A minibinder against 4-carboxymuconolactone decarboxylase

The target is a bacterial 4-carboxymuconolactone decarboxylase, or possibly one domain of it. The site is a helical surface with acidic side chains at one end and mostly nonpolar ones across the middle. The binder is a helical protein of 89 residues. All structures and binding effects described here come from computation, and none has been measured.

Target sequence: MTVRVAGEGWGMPLIDQKTKALISIAIDQMALNVTGEGNPFGAHVDMALKQGVTYEELEELIIFASAYTGFNKGATTMGALNKLRHERGDI

Starting binder sequence: NDEFEEIVEQILDIAEEGREFIEENFDEERKKALYKMIKMLLKEVKKAEKEFKESDDDEDKREELIEYAKNLKYALRRFVKLAKKLAAQ

Folding the sequences together gives this model.
């Protein structure tokens, strides 16, 4: 159910796909929805990478967001990013 | 036990180097904002130190805290790198 509603939002025309991916990642960090089976973080990172976002830019996003979410959530999200990086062979 | 303390020492060293760079390269207003980010991260390190001492007999919890400290160290290292990029602009 949530996936279908989010999918239709991705088609909305004014905010581009790259920006939607970055916003989604910041939301994932705040909700700490970045680990565990079925979590959306990996899909959002993949979308960002397909849009040309670099890992360095994702690291900046996580650090920037930590001013608002706290570094407990930021450190956990950074760890999740590094695990994905390793799993994808990008390290 | 030794691994966790070693990571904390590395974090403190990186924080000191980061503060010195910030002091030399930014005006007073920007220094305060950048120092605040380091201070926030170091608060998490203090919390982790307390939890580590309190979990002396819980190896699973101690391993979690070691991984958490590694993530904090990495985040701090990347923050200092971003501060250096900002100064180069």
């Amino acid at each position: 159910m949530t996936v279908r509603v989010a999918g239709e939002g991705w088609g909305m025309p004014l905010i581009d796909q790259k920006t939607k991916a970055l916003i989604s990642i910041a939301i994932d960090q705040m909700a700490l929805n970045v680990t565990g089976e079925g979590n959306p973080f990996g899909a959002h990172v993949d979308m960002a990478l397909k849009q040309g976002v670099t890992y360095e830019e994702l690291e900046e996003l996580i650090i920037f967001a930590s001013a608002y979410t706290g570094f407990n959530k930021g450190a956990t999200t950074m760890g999740a990013l590094n695990k994905l990086r390793h799993e994808r062979g990008d390290i | 036990n030794d691994e966790f303390e070693e990571i904390v020492e590395q974090i403190l060293d990186i924080a000191e180097e980061g503060r010195e760079f910030i002091e030399e390269n930014f005006d007073e207003e920007r220094k305060k904002a950048l120092y605040k980010m380091i201070k926030m991260l170091l608060k998490e390190v203090k919390k982790a130190e307390k939890e580590f001492k309190e979990s002396d007999d819980d190896e699973d919890k101690r391993e979690e805290l070691i991984e958490y400290a590694k993530n904090l160290k990495y985040a701090l290292r990347r923050f200092v790198k971003l501060a250096k990029k900002l100064a180069a602009q």

In the starting model, the binder's second helix lays Met37, Met40, Leu41 and Glu44 around the target's Phe71. The third helix runs from the target's Asn72 and Ala75, past Met78 and Ile63, to Glu56, Glu59 and Glu60. Each mutant is a change to the binder, made on and compared with the current lead, initially this starting design.

Benchmarked against the current lead, the M40F mutant ranks far lower for predicted binding. The binder's Met40 lies against the target's Ala67 and Phe71, whereas the mutant yields no reliable bound model. A rigid ring may fit poorly where a flexible chain can adapt.

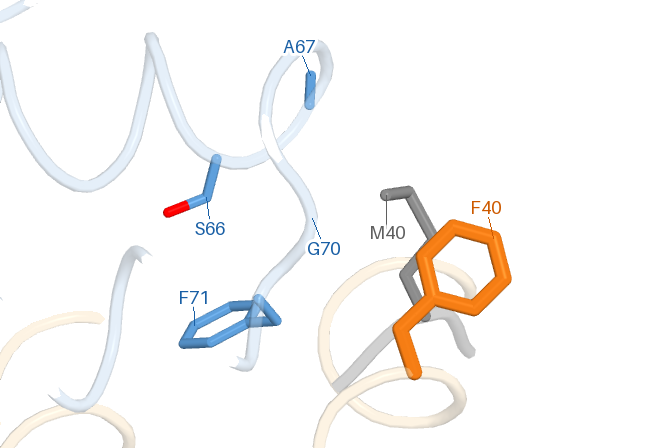
M40F near the target's Ser66, Ala67, Gly70 and Phe71, with the old side chain gray, the new one orange and target residues blue. Only one of the repeated predictions is pictured each time, with dashes for its possible hydrogen bonds; the text follows the consensus of the predictions, so the two can differ.

With E67F, predicted binding deteriorates sharply. Glu67, on the binder's third helix, has no persistent contact with the target, and the mutant cannot be placed with confidence. The contacts do not explain this loss.

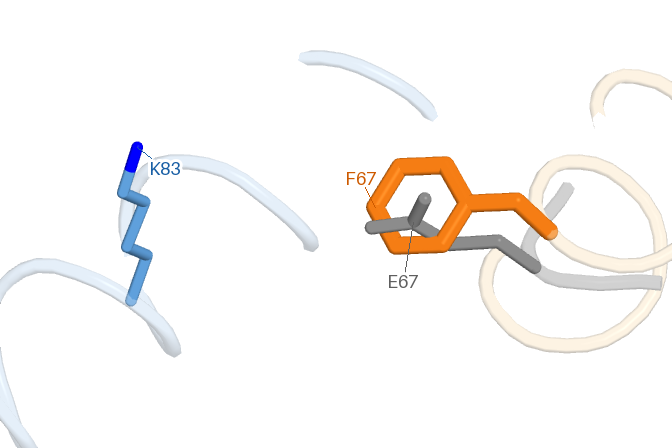
E67F beside the target's Lys83.

The thing to know about E44H is that it greatly weakens the predicted interaction. The binder's Glu44 rests against the target's Phe71 and Asn72. With histidine there the binding arrangement becomes uncertain, so no new contacts can be assigned.

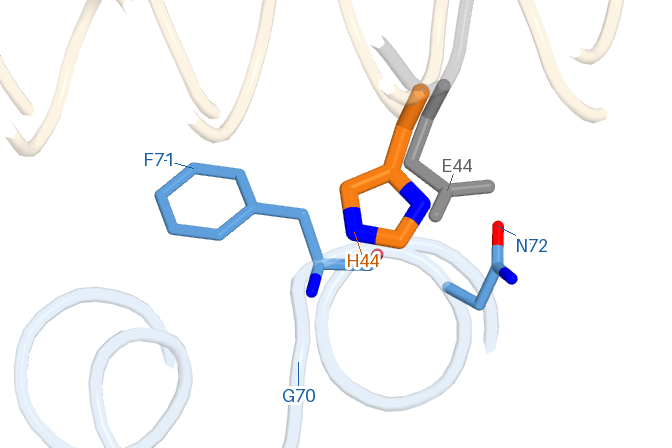
E44H with the target's Gly70, Phe71 and Asn72.

Where M37Q is made, the binder's expected affinity falls steeply. Its Met37 spans the target's Ile63, Ala67 and Phe71, and the mutant gives no dependable complex. Glutamine has similar length, but its amide seeks hydrogen bonds that these nonpolar side chains cannot supply, a likely reason for the loss.

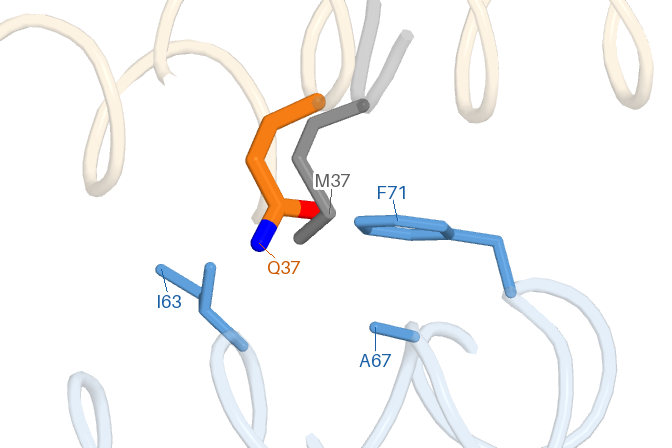
M37Q with the target's Ile63, Ala67 and Phe71.

Set against the current lead, E44L ranks far lower for predicted binding. Glutamate's contacts with the target's Phe71 and Asn72 again give way to an uncertain model. Simply making this position nonpolar appears insufficient, despite the neighbouring aromatic ring.

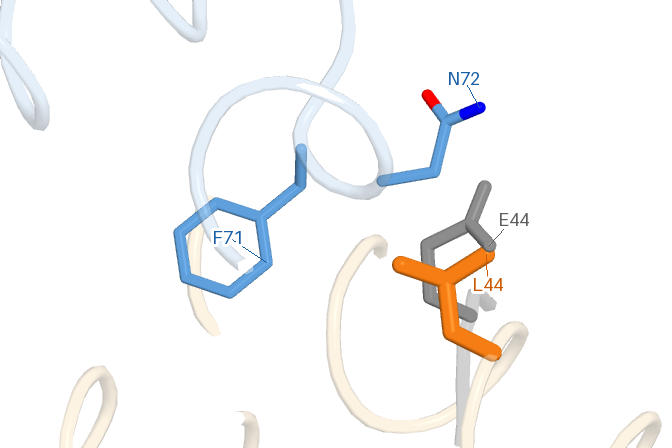
E44L with the target's Phe71 and Asn72.

With Y68F, predicted binding improves greatly, and the mutant becomes the current lead. On the binder's third helix, Phe68 meets the target's Asn72 and Ala75 just as tyrosine does, so the contacts alone do not account for the gain. Only the hydroxyl is removed, and it may be costly to shield that group from water without a hydrogen-bonding partner.

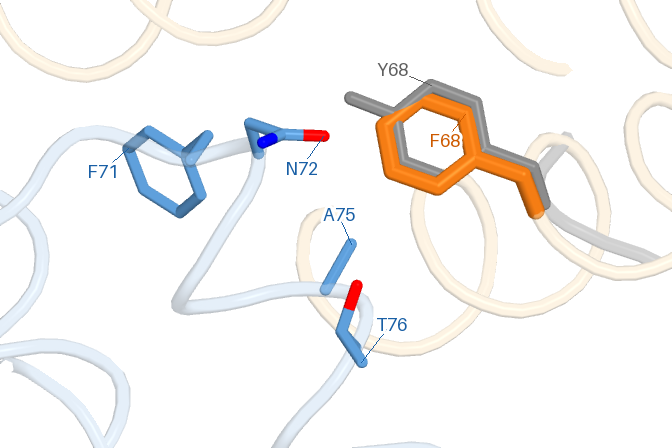
Y68F with the target's Phe71, Asn72, Ala75 and Thr76.

R78K leaves the predicted interaction about as it is. Like the binder's Arg78, lysine lies along the target's Glu59 and forms a salt bridge with it. A positive charge on a long chain seems to serve in either form. The lead keeps arginine.

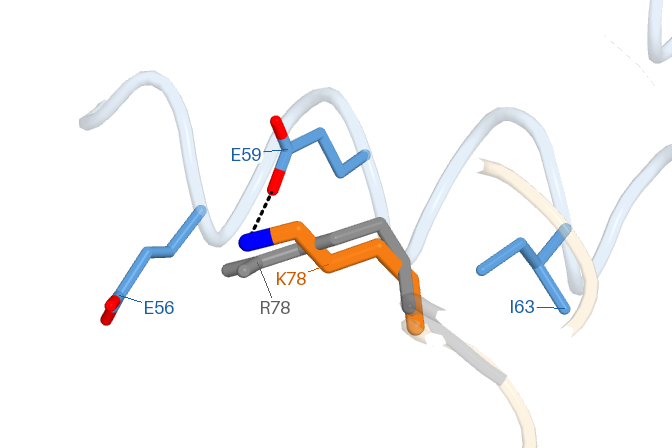
R78K with the target's Glu56, Glu59 and Ile63.

Where K85H is made, expected affinity drops heavily. Lys85, near the end of the binder's third helix, forms a salt bridge with the target's Glu56, while histidine makes no lasting contact. Being shorter and mostly uncharged at neutral pH, it probably lacks both the reach and the charge required.

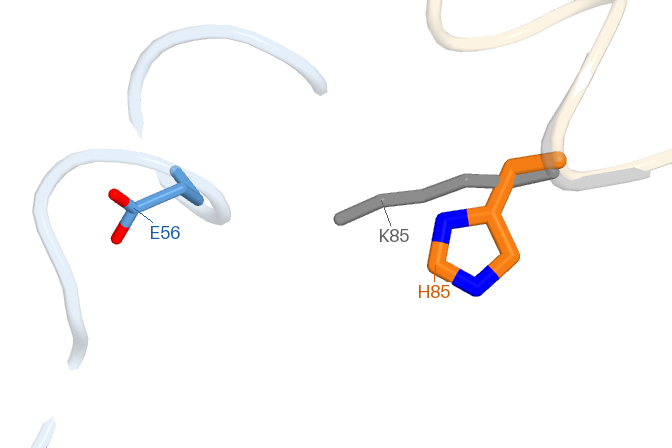
K85H with the target's Glu56.

Compared with the current lead, F68L ranks far lower for predicted binding. Leucine only grazes the target's Asn72 and Ala75, which phenylalanine covers. The binder's Leu72 gains contact with the target's Phe71, and its Arg78 with Met78, but its Tyr74 no longer lies against Glu59. Taken with the tyrosine result, this suggests that position 68 benefits from a broad ring without a polar tip.

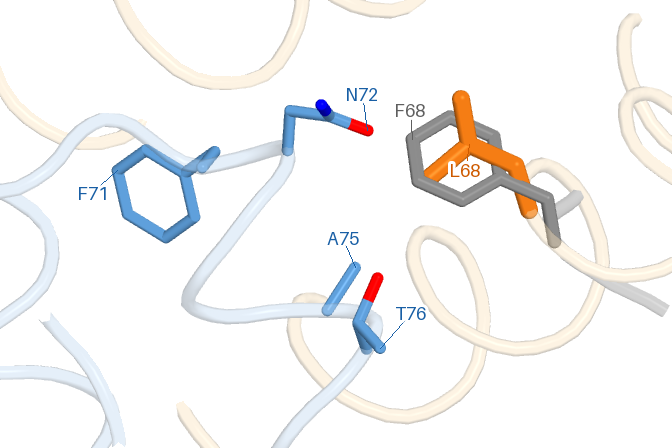
F68L with the target's Phe71, Asn72, Ala75 and Thr76.

With M40R, modelled binding deteriorates greatly. Arginine retains methionine's contacts with the target's Ala67 and Phe71 and adds a hydrogen bond to the Ala67 backbone, while the binder's Arg78 picks up the target's Met78. These additions may not repay the cost of bringing a charge onto a nonpolar surface. Since phenylalanine also fares poorly, methionine's combination of flexibility and nonpolarity seems to matter.

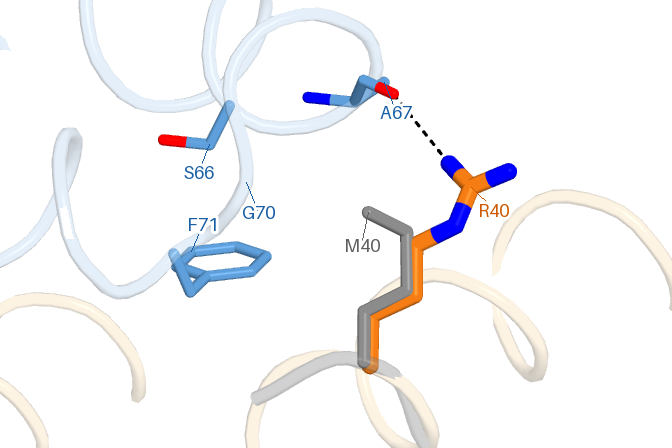
M40R with the target's Ser66, Ala67, Gly70 and Phe71.

A75I strengthens the predicted interaction and joins Y68F in the current lead. The binder's Ala75 only brushes the target's Ile63, Phe71 and Met78, whereas isoleucine sits firmly against Phe71, Gly74, Ala75 and Met78. The larger side chain plausibly fills spare room above the target helix. The binder's Asn71 also gains a hydrogen bond to the backbone of the target's Ala75, and its Arg78 a salt bridge with Glu56, either of which may contribute.

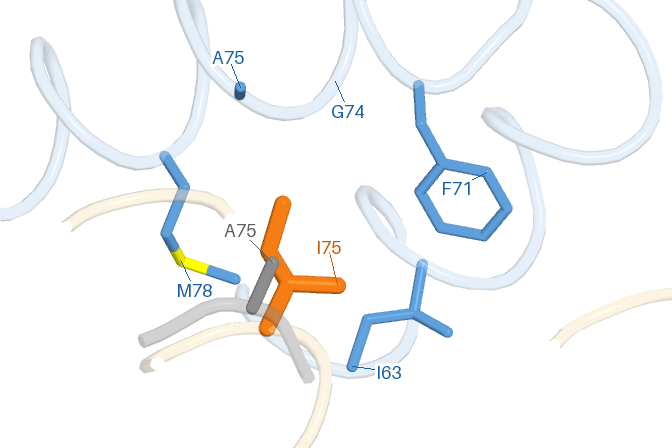
A75I with the target's Ile63, Phe71, Gly74, Ala75 and Met78.

Where D56P is made, expected affinity is essentially preserved. This position lies in a binder loop, and neither aspartate nor proline engages the target. The loop apparently tolerates proline's restricted backbone, but the change is not kept.

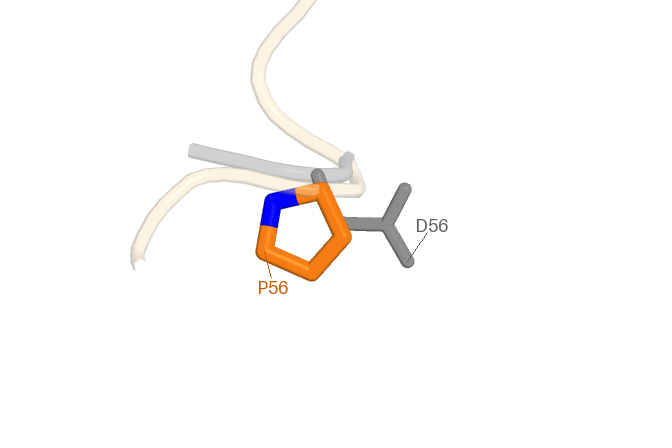
D56P, with no target residue close enough to draw.

Benchmarked against the current lead, E17K ranks about equally for predicted binding. The position is on the binder's first helix and has no sustained target contact with either side chain, which probably explains why reversing its charge matters little. Glu17 stays.

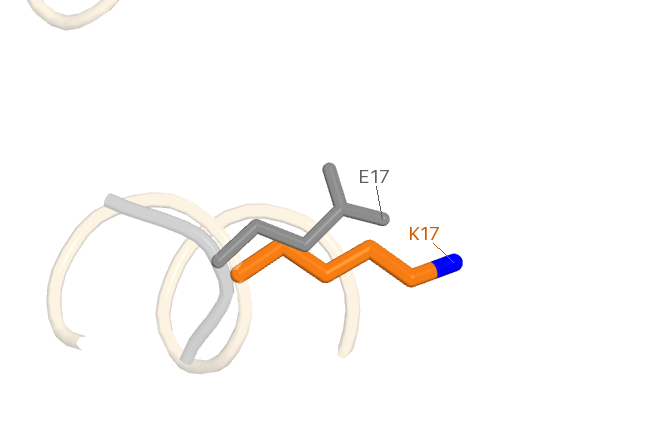
E17K, with no target residue near enough to show.

With L72F, predicted binding worsens markedly. The binder's Leu72 touches the target's Ala75, and phenylalanine keeps that contact while also reaching Phe71. However, the binder's Glu44 loses the target's Asn72. The larger ring may crowd its neighbours, disturbing a fit that leucine allows.

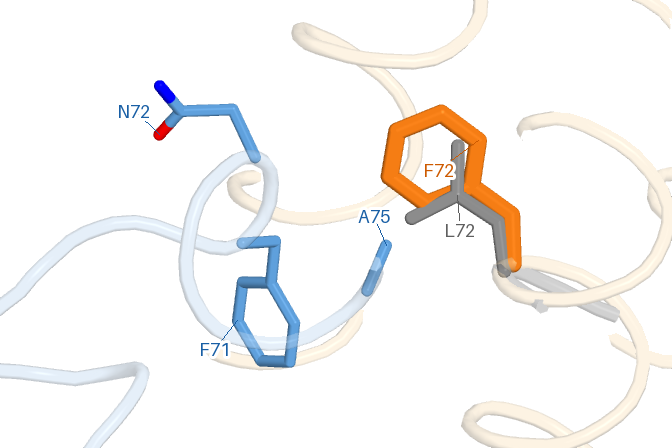
L72F with the target's Phe71, Asn72 and Ala75.

E23R has little effect on the predicted interaction and is not carried forward. This is another charge reversal on the binder's first helix, with no regular contact with the target before or after.

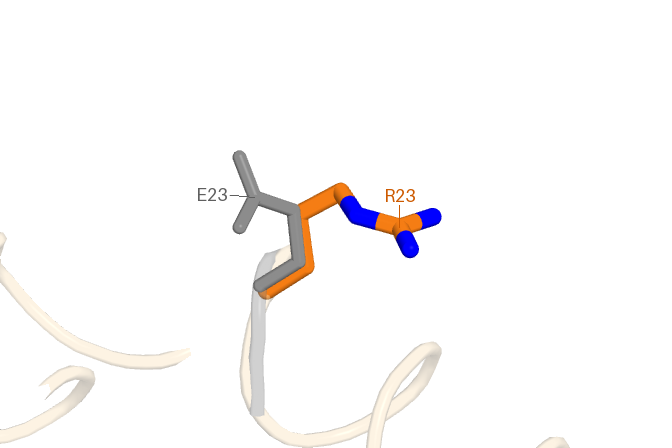
E23R, with no target residue within drawing range.

Where K81R is made, expected affinity stays about level. Lys81, on the binder's third helix, only skims the target's Glu56, while arginine forms a salt bridge with it. At the same time the binder's Arg78 loses its bridge to that glutamate, so one pairing seems merely to replace another. The lead keeps lysine.

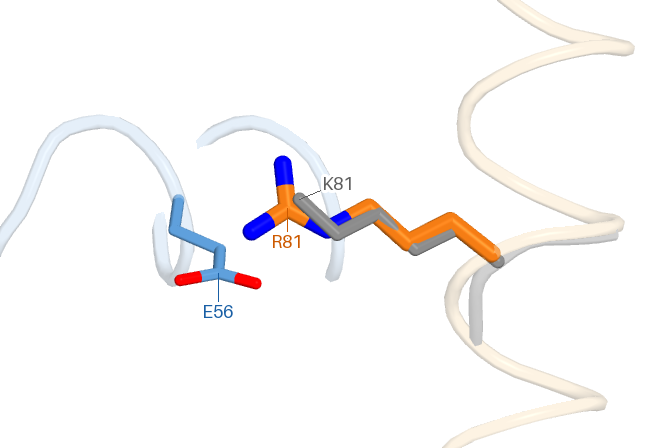
K81R with the target's Glu56.

Relative to the current lead, L72E ranks far lower for predicted binding. Glutamate touches the target's Ala75 as leucine does, but a methyl group offers nothing to offset its charge. Together with the phenylalanine result, this points to a need for a nonpolar side chain of moderate size.

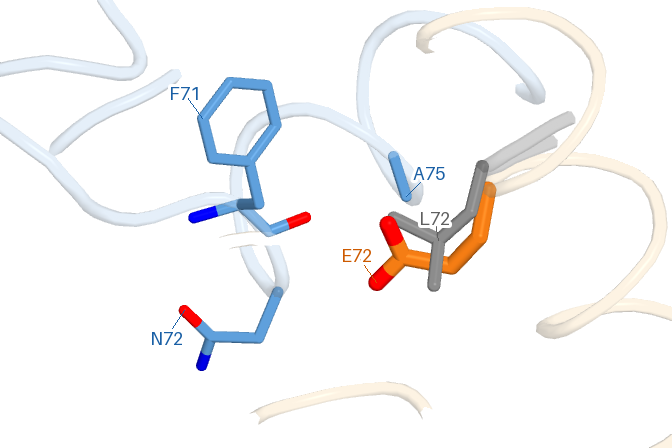
L72E with the target's Phe71, Asn72 and Ala75.

With E44W, predicted binding holds steady, and the lead keeps Glu44. Tryptophan meets the target's Phe71 and Asn72 just as glutamate does. Neither charge nor size explains why these two work while histidine and leucine fare badly. Those changes are made on the starting design, however, and the current lead may be more forgiving.

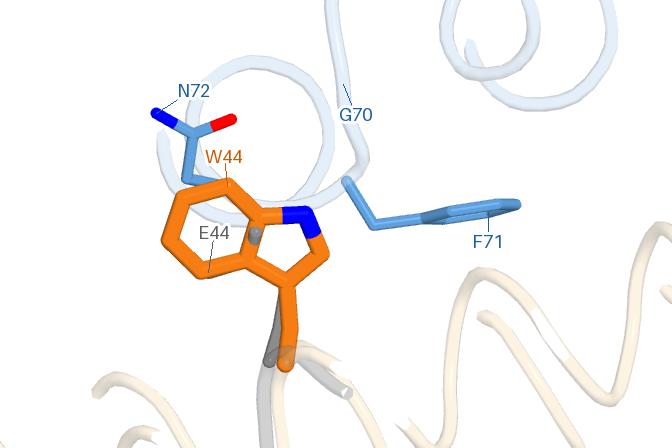
E44W with the target's Gly70, Phe71 and Asn72.

M37G greatly weakens the predicted interaction. Glycine gives up methionine's contacts with the target's Ile63 and Ala67 and scarcely reaches Phe71, while contact with Ile63 passes from the binder's Phe79 to its Leu82. Glycine probably leaves a gap and may also loosen the helix. As with glutamine, the patch loses its nonpolar cover.

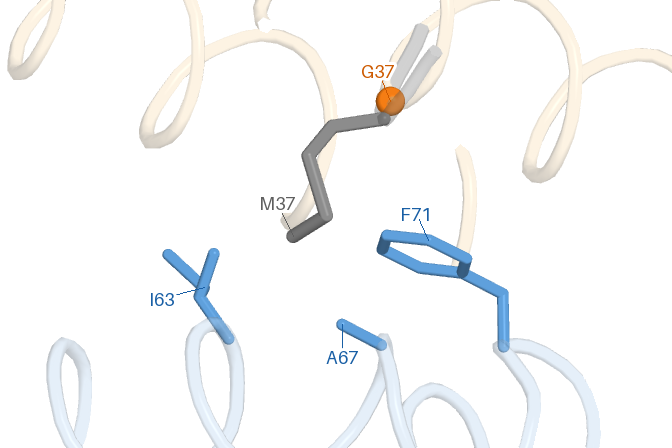
M37G with the target's Ile63, Ala67 and Phe71.

The best design overall is Y68F/A75I, which ranks far above the start for predicted binding and has a confidently modelled interface.

Final binder sequence: NDEFEEIVEQILDIAEEGREFIEENFDEERKKALYKMIKMLLKEVKKAEKEFKESDDDEDKREELIEFAKNLKYILRRFVKLAKKLAAQ

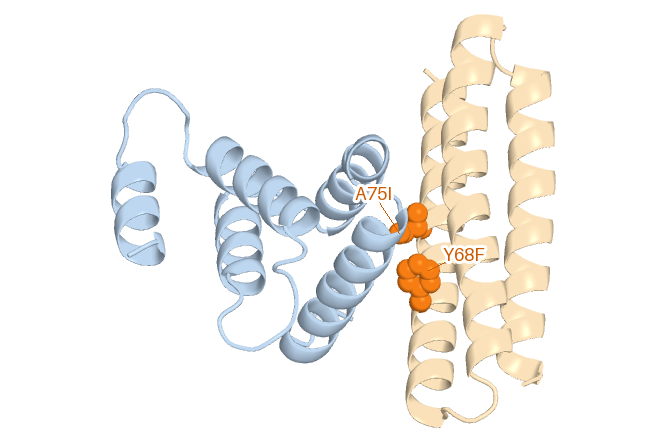
The final complex, with the target pale blue, the binder pale orange and the side chains changed by Y68F/A75I as orange spheres.

The predictions favor a binder that covers the target's Ile63, Ala67 and Phe71 with flexible nonpolar side chains, here Met37 and Met40. Around the target's Asn72, Ala75 and Met78, they favor a ring without a hydroxyl at binder position 68, leucine at 72 and the bulk of isoleucine at 75. Binder position 44 accepts glutamate or tryptophan. The binder's Leu41, Asn71, Tyr74, Phe79 and Leu82 also line the modelled interface, but their preferences are untested.

At the acidic end, the predictions favor long, positively charged side chains: arginine or lysine at binder position 78 for the target's Glu59, and lysine at 85 for Glu56. They disfavor glutamine or glycine at binder position 37, arginine or phenylalanine at 40, leucine at 68, extra bulk or an acid at 72, and histidine at 85. Histidine or leucine at 44 and phenylalanine at 67 also fare poorly in the starting design. An added hydrogen bond or salt bridge brings no assured gain in predicted binding when it puts a charge on the nonpolar patch or displaces an existing pair.